# Fitting a minibinder to a DUF2200 protein

How does a small protein grip a surface where greasy side chains sit among charges of both signs? This site on a DUF2200 domain-containing protein mixes methionine, valine and isoleucine with arginine, lysine and aspartate. Covering the nonpolar atoms can pay, but taking water away from their charged neighbors has a cost.

Target sequence: MNKATNHNERIRTMTFASVYPHYVAKIEKKGRTKAELHQVITWLTGYDEADILRHIRENSTFETFFAEATLNPNASLITGVICGYRVEEIEDPLTQQVRYLDKLVDELAKGRKMEKILRAS

The starting binder had 67 residues and three helices: SSEEEAEEAEQKRLGKRLAELFDAFYENGENLSEEEKAEAKRIYREMMERFGSGSEAYVVFLKKLDQ

The two are predicted to dock like this:
């Protein structure tokens, strides 16, 4: 098993609940709201509020979180760099999905308009 | 431009090194040397300050370094 595979495995087993407060903190420091964060998550995953709260309560791994999601077909329009990697170039599908969410959260924090964040075809 | 190419190459270099430290942390039972901890924190701060991009999974990792 190579180092790239091990990295993806570590991402897979991290939990949504452990990262969620940091998503909230990042966007709230820039004047965005938890409601806007949930809009982004809903757009990406198809999850409503009850689904989001359930995955937090159940301590879902990112693997489970994205496996149960209905990924927005426009997620592939998400491009650009997150932590040194172009999102569109990430080979592992689950790692890419986590980075899609990271990118959208980053755009919220940077003040991008919601209609630009929620990609339309 | 060669400046844009150099910036992207630097982002990739930093991102690769941060990923290596992240992996080493978990491979070593959630442990890094003090030098490695300082390096991880410096790299993430530089990525945020210079390039404006980060991942909250790395914030979880970085906060564990302070425990």
């Amino acid at each position: 098993m190579n180092k790239a595979t091990n990295h993806n495995e570590r991402i897979r087993t991290m939990t949504f609940a452990s990262v969620y407060p940091h998503y909230v903190a990042k966007i709230e420091k820039k004047g965005r709201t938890k409601a806007e964060l949930h809009q982004v998550i809903t757009w990406l995953t198809g999850y409503d509020e009850a689904d989001i709260l359930r995955h937090i309560r159940e301590n879902s791994t990112f693997e489970t979180f994205f496996a149960e999601a209905t990924l927005n077909p426009n997620a592939s329009l998400i491009t650009g760099v997150i932590c040194g990697y172009r999102v569109e170039e990430i080979e592992d599908p689950l790692t890419q999905q986590v980075r899609y969410l990271d990118k959208l959260v980053d755009e919220l924090a940077k003040g991008r308009k919601m209609e630009k964040i929620l990609r339309a075809s | 431009s060669s400046e844009e190419e150099a910036e992207e190459a630097e982002q990739k270099r930093l991102g690769k090194r941060l990923a290596e430290l992240f992996d080493a942390f978990y491979e070593n039972g959630e442990n890094l040397s003090e030098e490695e901890k300082a390096e991880a924190k410096r790299i993430y701060r530089e990525m945020m300050e210079r390039f404006g991009s980060g991942s909250e999974a790395y914030v979880v990792f970085l906060k564990k370094l302070d425990q």

All structures and binding effects described here were predicted by computation, and none is an experimental finding. Each mutant carried one or two swaps in the binder and was compared with the best design so far.

1. K63M changed a lysine on the third helix that lay against the target's H22. Predicted affinity was essentially unchanged, and the swap was not kept. Methionine also met H22, suggesting that this contact did not need a charge.

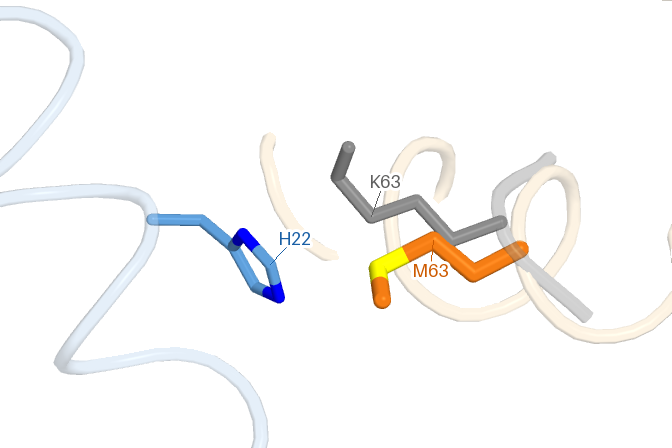
K63M beside target H22, with the old side chain gray, the new one orange and the target blue. These views use one predicted model apiece and draw its polar contacts as dashes; only those that persist from model to model count as bonds in the text.

2. S53R replaced a loop serine that hydrogen-bonded to the backbone of target C83, while V59F enlarged a third-helix valine touching target H22. The calculation strongly disfavored the pair. No reliable bound arrangement emerged; either bulky newcomer may have crowded the interface.

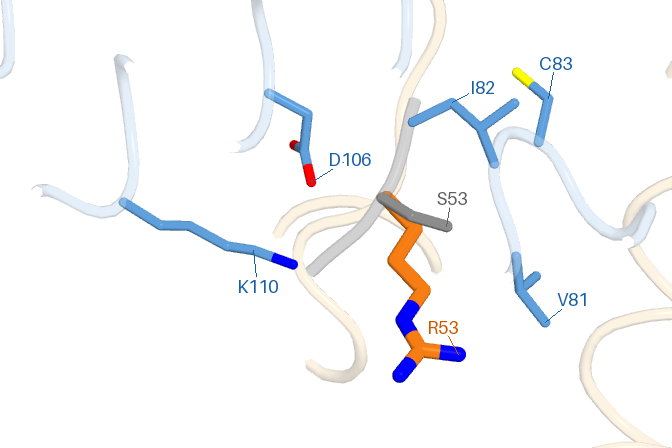
S53R with target V81, I82, C83, D106 and K110.

3. Y26L exchanged a first-helix tyrosine that rested on target R10. The mutant was a poorer predicted binder. Leucine still reached R10, but binder D23 stopped packing there and other contacts shifted. A flat aromatic ring may suit arginine better than a branched chain does.

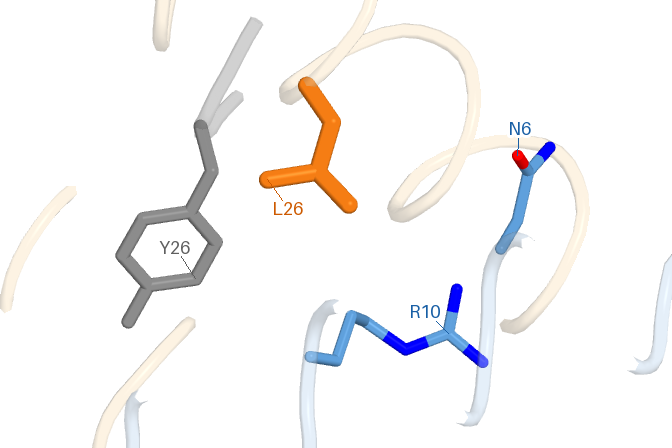
Y26L with target N6 and R10.

4. V59A trimmed the third-helix valine beside target H22. This was expected to reduce affinity. Alanine still touched H22, but binder K63 lost that histidine and binder V60 lost target V19, so valine probably helped seat this stretch of helix.

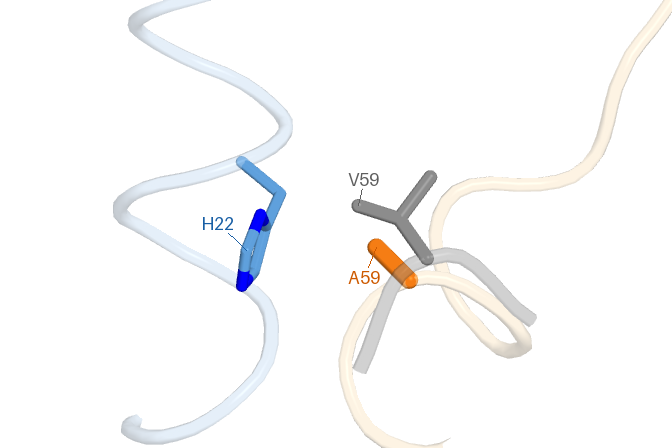
V59A beside target H22.

5. D23P replaced a first-helix aspartate that hydrogen-bonded to target H7 and formed a salt bridge with target R10, and S53N altered the loop serine bonded to target C83. The result was a far poorer predicted binder, with no dependable pose. Proline may have disrupted the helix, although the two effects could not be separated.

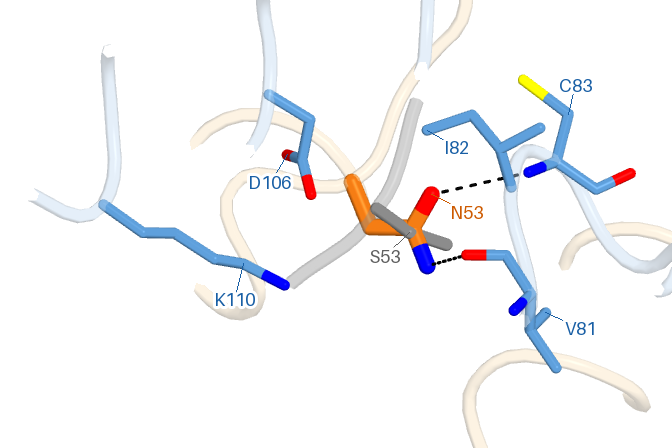
S53N with target V81, I82, C83, D106 and K110.

6. A19Q lengthened a first-helix alanine that grazed target H7 and Y85. Alongside it, E56I replaced a third-helix glutamate that lay against target H22, Y23 and K26, pairing with the lysine's charge but sitting near the target's acidic D102. The combination was disfavored by the calculation. Q19 hydrogen-bonded to Y85, while I56 settled against target V19 and Y23. Losing a polar group at 56 may have outweighed the new bond.

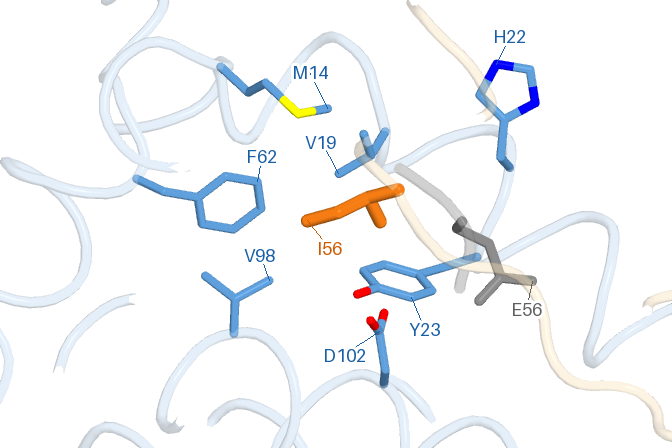
E56I with target residues including V19, H22, Y23 and D102.

7. A57I enlarged a third-helix alanine that touched target M14. The swap was expected to enhance affinity and was carried forward. Isoleucine reached target I11 and V98 as well as M14, probably filling nonpolar space that alanine had left empty. The gain came even though binder D23 lost its salt bridge to target R10.

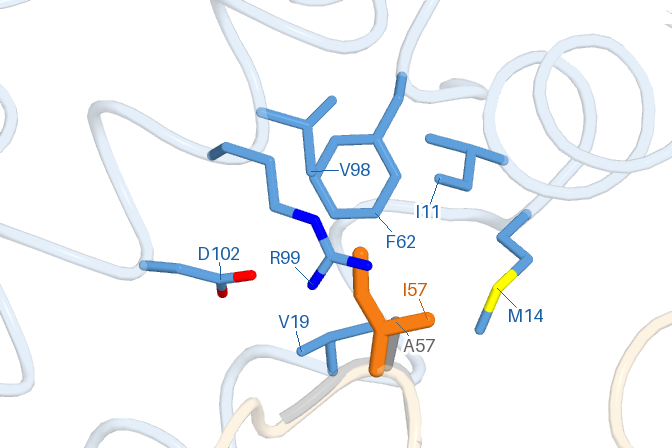
A57I with target residues including I11, M14 and V98.

8. A19Q returned at the alanine near target H7 and Y85, now with E27Q, at a first-helix glutamate that by then only skimmed target N6 and R10. This mutant was a better predicted binder, and both swaps joined A57I. Q19 lay against H7 and Y85 and hydrogen-bonded to the tyrosine, whereas Q27 stayed peripheral. The contacts pointed toward Q19, but neither swap was tested alone.

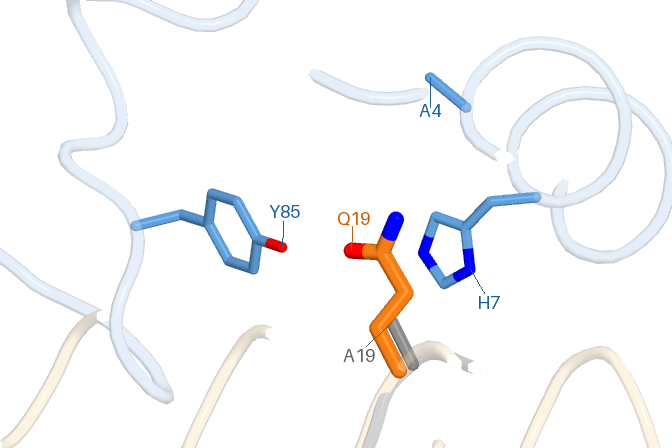
A19Q with target A4, H7 and Y85.

9. E56S shortened the glutamate that paired with target K26. The calculation was indifferent, so glutamate stayed. Serine touched target H22 and Y23 and hydrogen-bonded to the H22 backbone. That bond, together with relief from repulsion by target D102, may have offset the missing salt bridge.

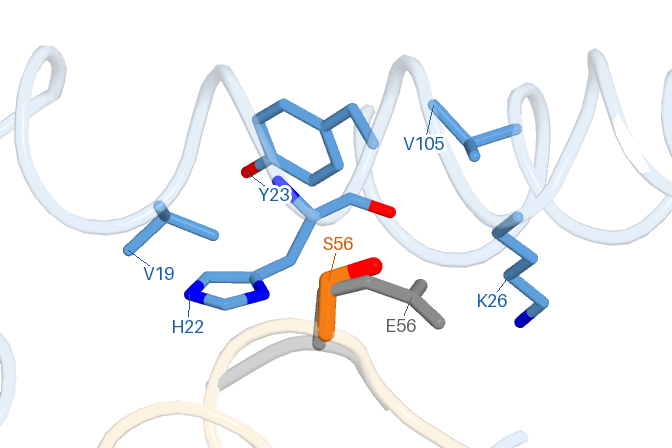
E56S with target V19, H22, Y23, K26 and V105.

10. Y58I replaced a third-helix tyrosine that leaned on target C83. Predicted affinity fell. Isoleucine scarcely reached the cysteine, and new contacts made by its neighbors did not compensate, suggesting that the ring's reach mattered.

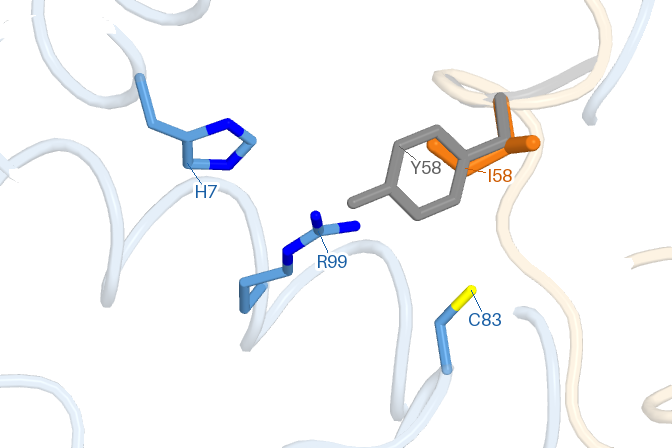
Y58I with target H7, C83 and R99.

11. S55N changed a loop serine that hydrogen-bonded to target R99 and D102. The calculation disfavored it. Asparagine kept both bonds and touched target C83, but binder S53 lost its bond to the C83 backbone. The larger amide may have nudged the loop out of position.

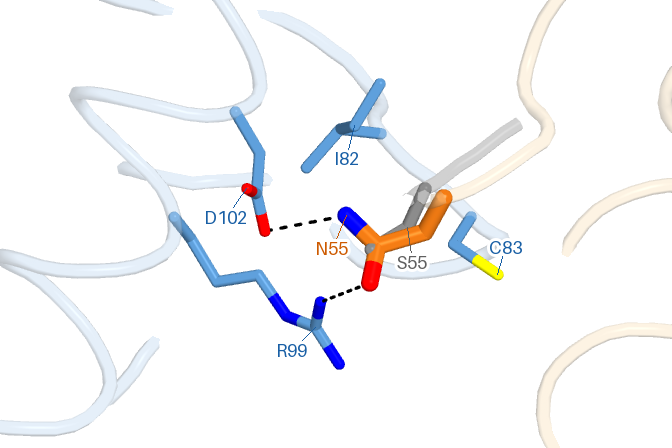
S55N with target I82, C83, R99 and D102.

12. F22I removed a first-helix ring lying across target H7, R10 and M14, and I57Q replaced the isoleucine among target I11, M14 and V98. Together they were expected to reduce affinity sharply. I22 merely brushed R10, Q57 kept only M14, and binder Q19 let go of target Y85. Thinning two neighboring nonpolar contacts was the likely cost, though each swap's share was unknown.

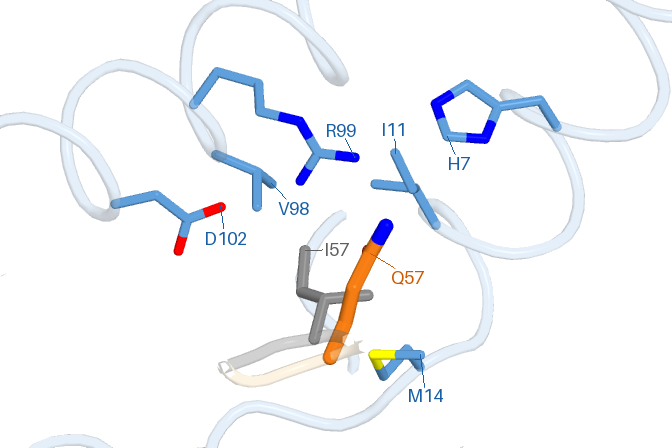
I57Q with target residues including I11, M14 and V98.

13. E56R reversed the charge of the glutamate facing target H22, Y23 and K26. It gave a much poorer predicted binder. Arginine touched the same three residues, but put a positive charge beside K26, presumably turning attraction into repulsion.

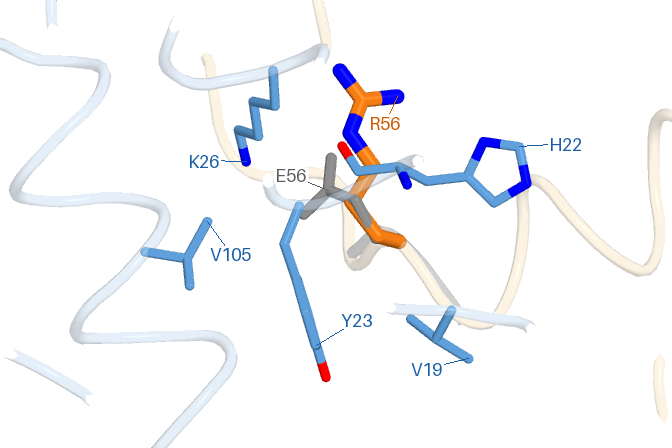
E56R with target V19, H22, Y23, K26 and V105.

14. S55I put a nonpolar side chain in place of the loop serine bonded to target R99 and D102. Predicted affinity held about level, and the swap was set aside. Isoleucine gave up those bonds but rested on target I82, C83 and D102, while binder Q11 gained bonds to the target's backbone. Gains and losses apparently balanced.

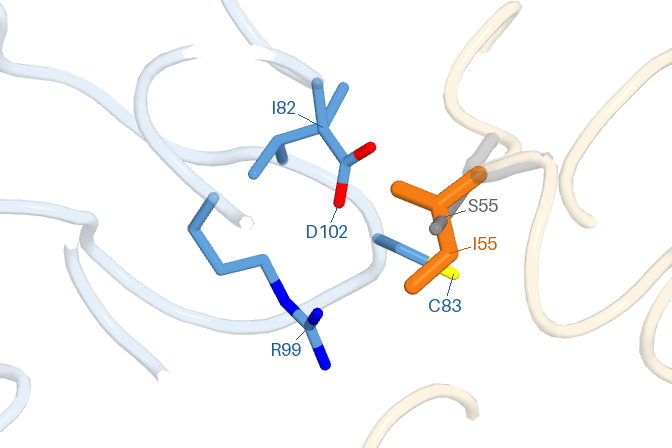
S55I with target I82, C83, R99 and D102.

15. S55R placed a long, positive side chain at that same serine, next to target R99 and D102. The calculation favored it, making this the best design so far. Arginine stretched along target I82, C83, R99 and D102 and formed a salt bridge with D102. Binder Q11 and Q19 also gained hydrogen bonds, to the target's G84 backbone and R99 respectively. Combining packing with a charge pair, which neither asparagine nor isoleucine could do, probably outweighed repulsion from R99.

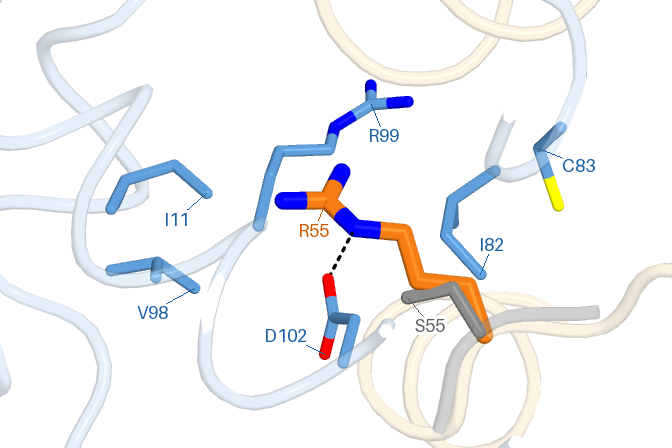
S55R with target residues including I82, C83, R99 and D102.

16. I57R changed the isoleucine now nestled against target M14, V19 and F62, and V59Q changed the valine on target H22. A large drop in affinity was predicted. The binder could not be placed with confidence. Forcing a charge into a nonpolar patch was a plausible cause, but V59Q may have contributed.

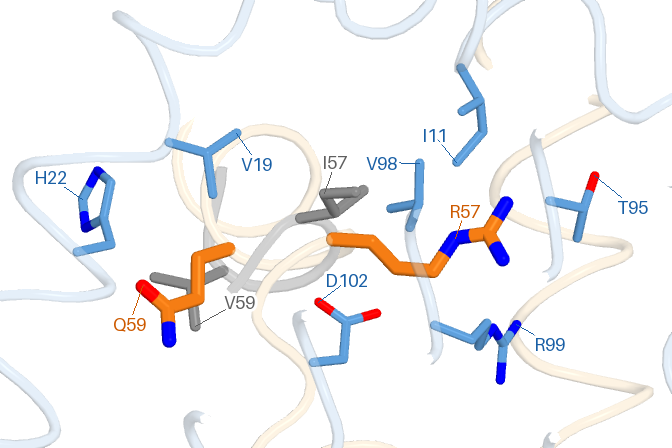
I57R and V59Q, overlaid on the earlier design's pose, with target residues including I11, V19, H22 and V98.

17. Q11Y and Q19E altered two first-helix glutamines: Q11 bonded to the backbone of target G84, while Q19 touched target Y85 and bonded to target R99. The mutant was a poorer predicted binder. Y11 lay along target V81, C83 and G84 and bonded to the C83 backbone, and E19 bonded to Y85 and formed a salt bridge with R99. These attractive-looking contacts did not explain the loss.

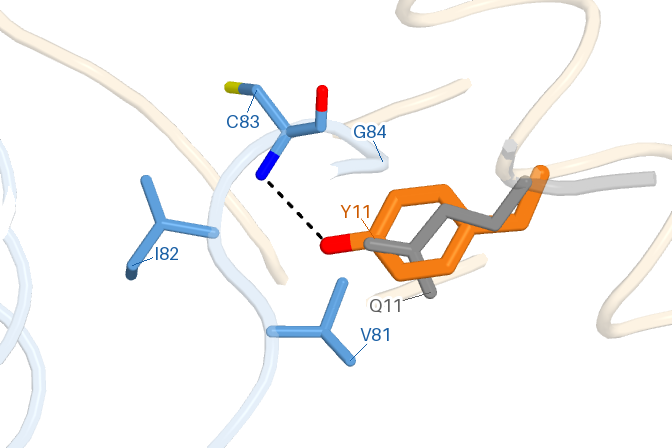
Q11Y with target V81, I82, C83 and G84.

18. E56L put leucine in place of the glutamate set against target H22, Y23 and K26. It was heavily disfavored by the calculation, which found no convincing complex. Unlike glutamate or serine, the leucine side chain could offer neither a salt bridge nor a hydrogen bond, a possible reason for the difference.

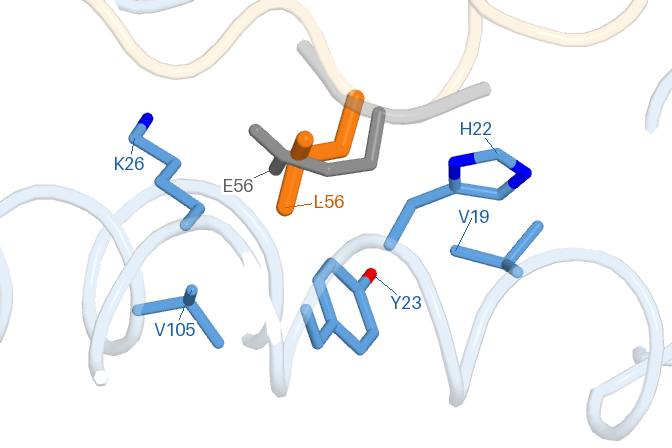
E56L with target V19, H22, Y23, K26 and V105.

The best design overall was mutant 15, which carried A19Q, E27Q, S55R and A57I and was a far better predicted binder than the start.

Final sequence: SSEEEAEEAEQKRLGKRLQELFDAFYQNGENLSEEEKAEAKRIYREMMERFGSGREIYVVFLKKLDQ

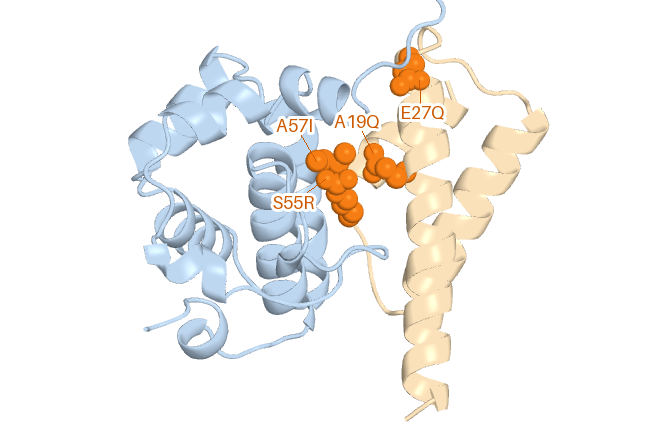
The final complex, with the target pale blue, the binder pale orange and the side chains changed by A19Q, E27Q, S55R and A57I as orange spheres.

For this target, the predictions favored three different chemistries side by side. Binder position 55 did best with arginine, reaching target D102 while lying along target I82 and C83. Position 56 suited glutamate beside target K26, with serine about as good. Position 57 suited a sizable nonpolar side chain, isoleucine, on the patch around target M14.

Around that center, the calculation preferred binder Y26 on target R10, binder Y58 on target C83 and binder V59 on target H22, while position 63 tolerated losing its charge. Binder Q11, Q19, F22, D23 and S53 added packing and hydrogen bonds, though they were tested only in paired swaps. The predictions argued against a positive or greasy side chain at 56, replacing either tyrosine with a branched chain, and shrinking 59. Less certainly, they also argued against polar or charged residues at 57, larger ones at 53 and proline within the first helix.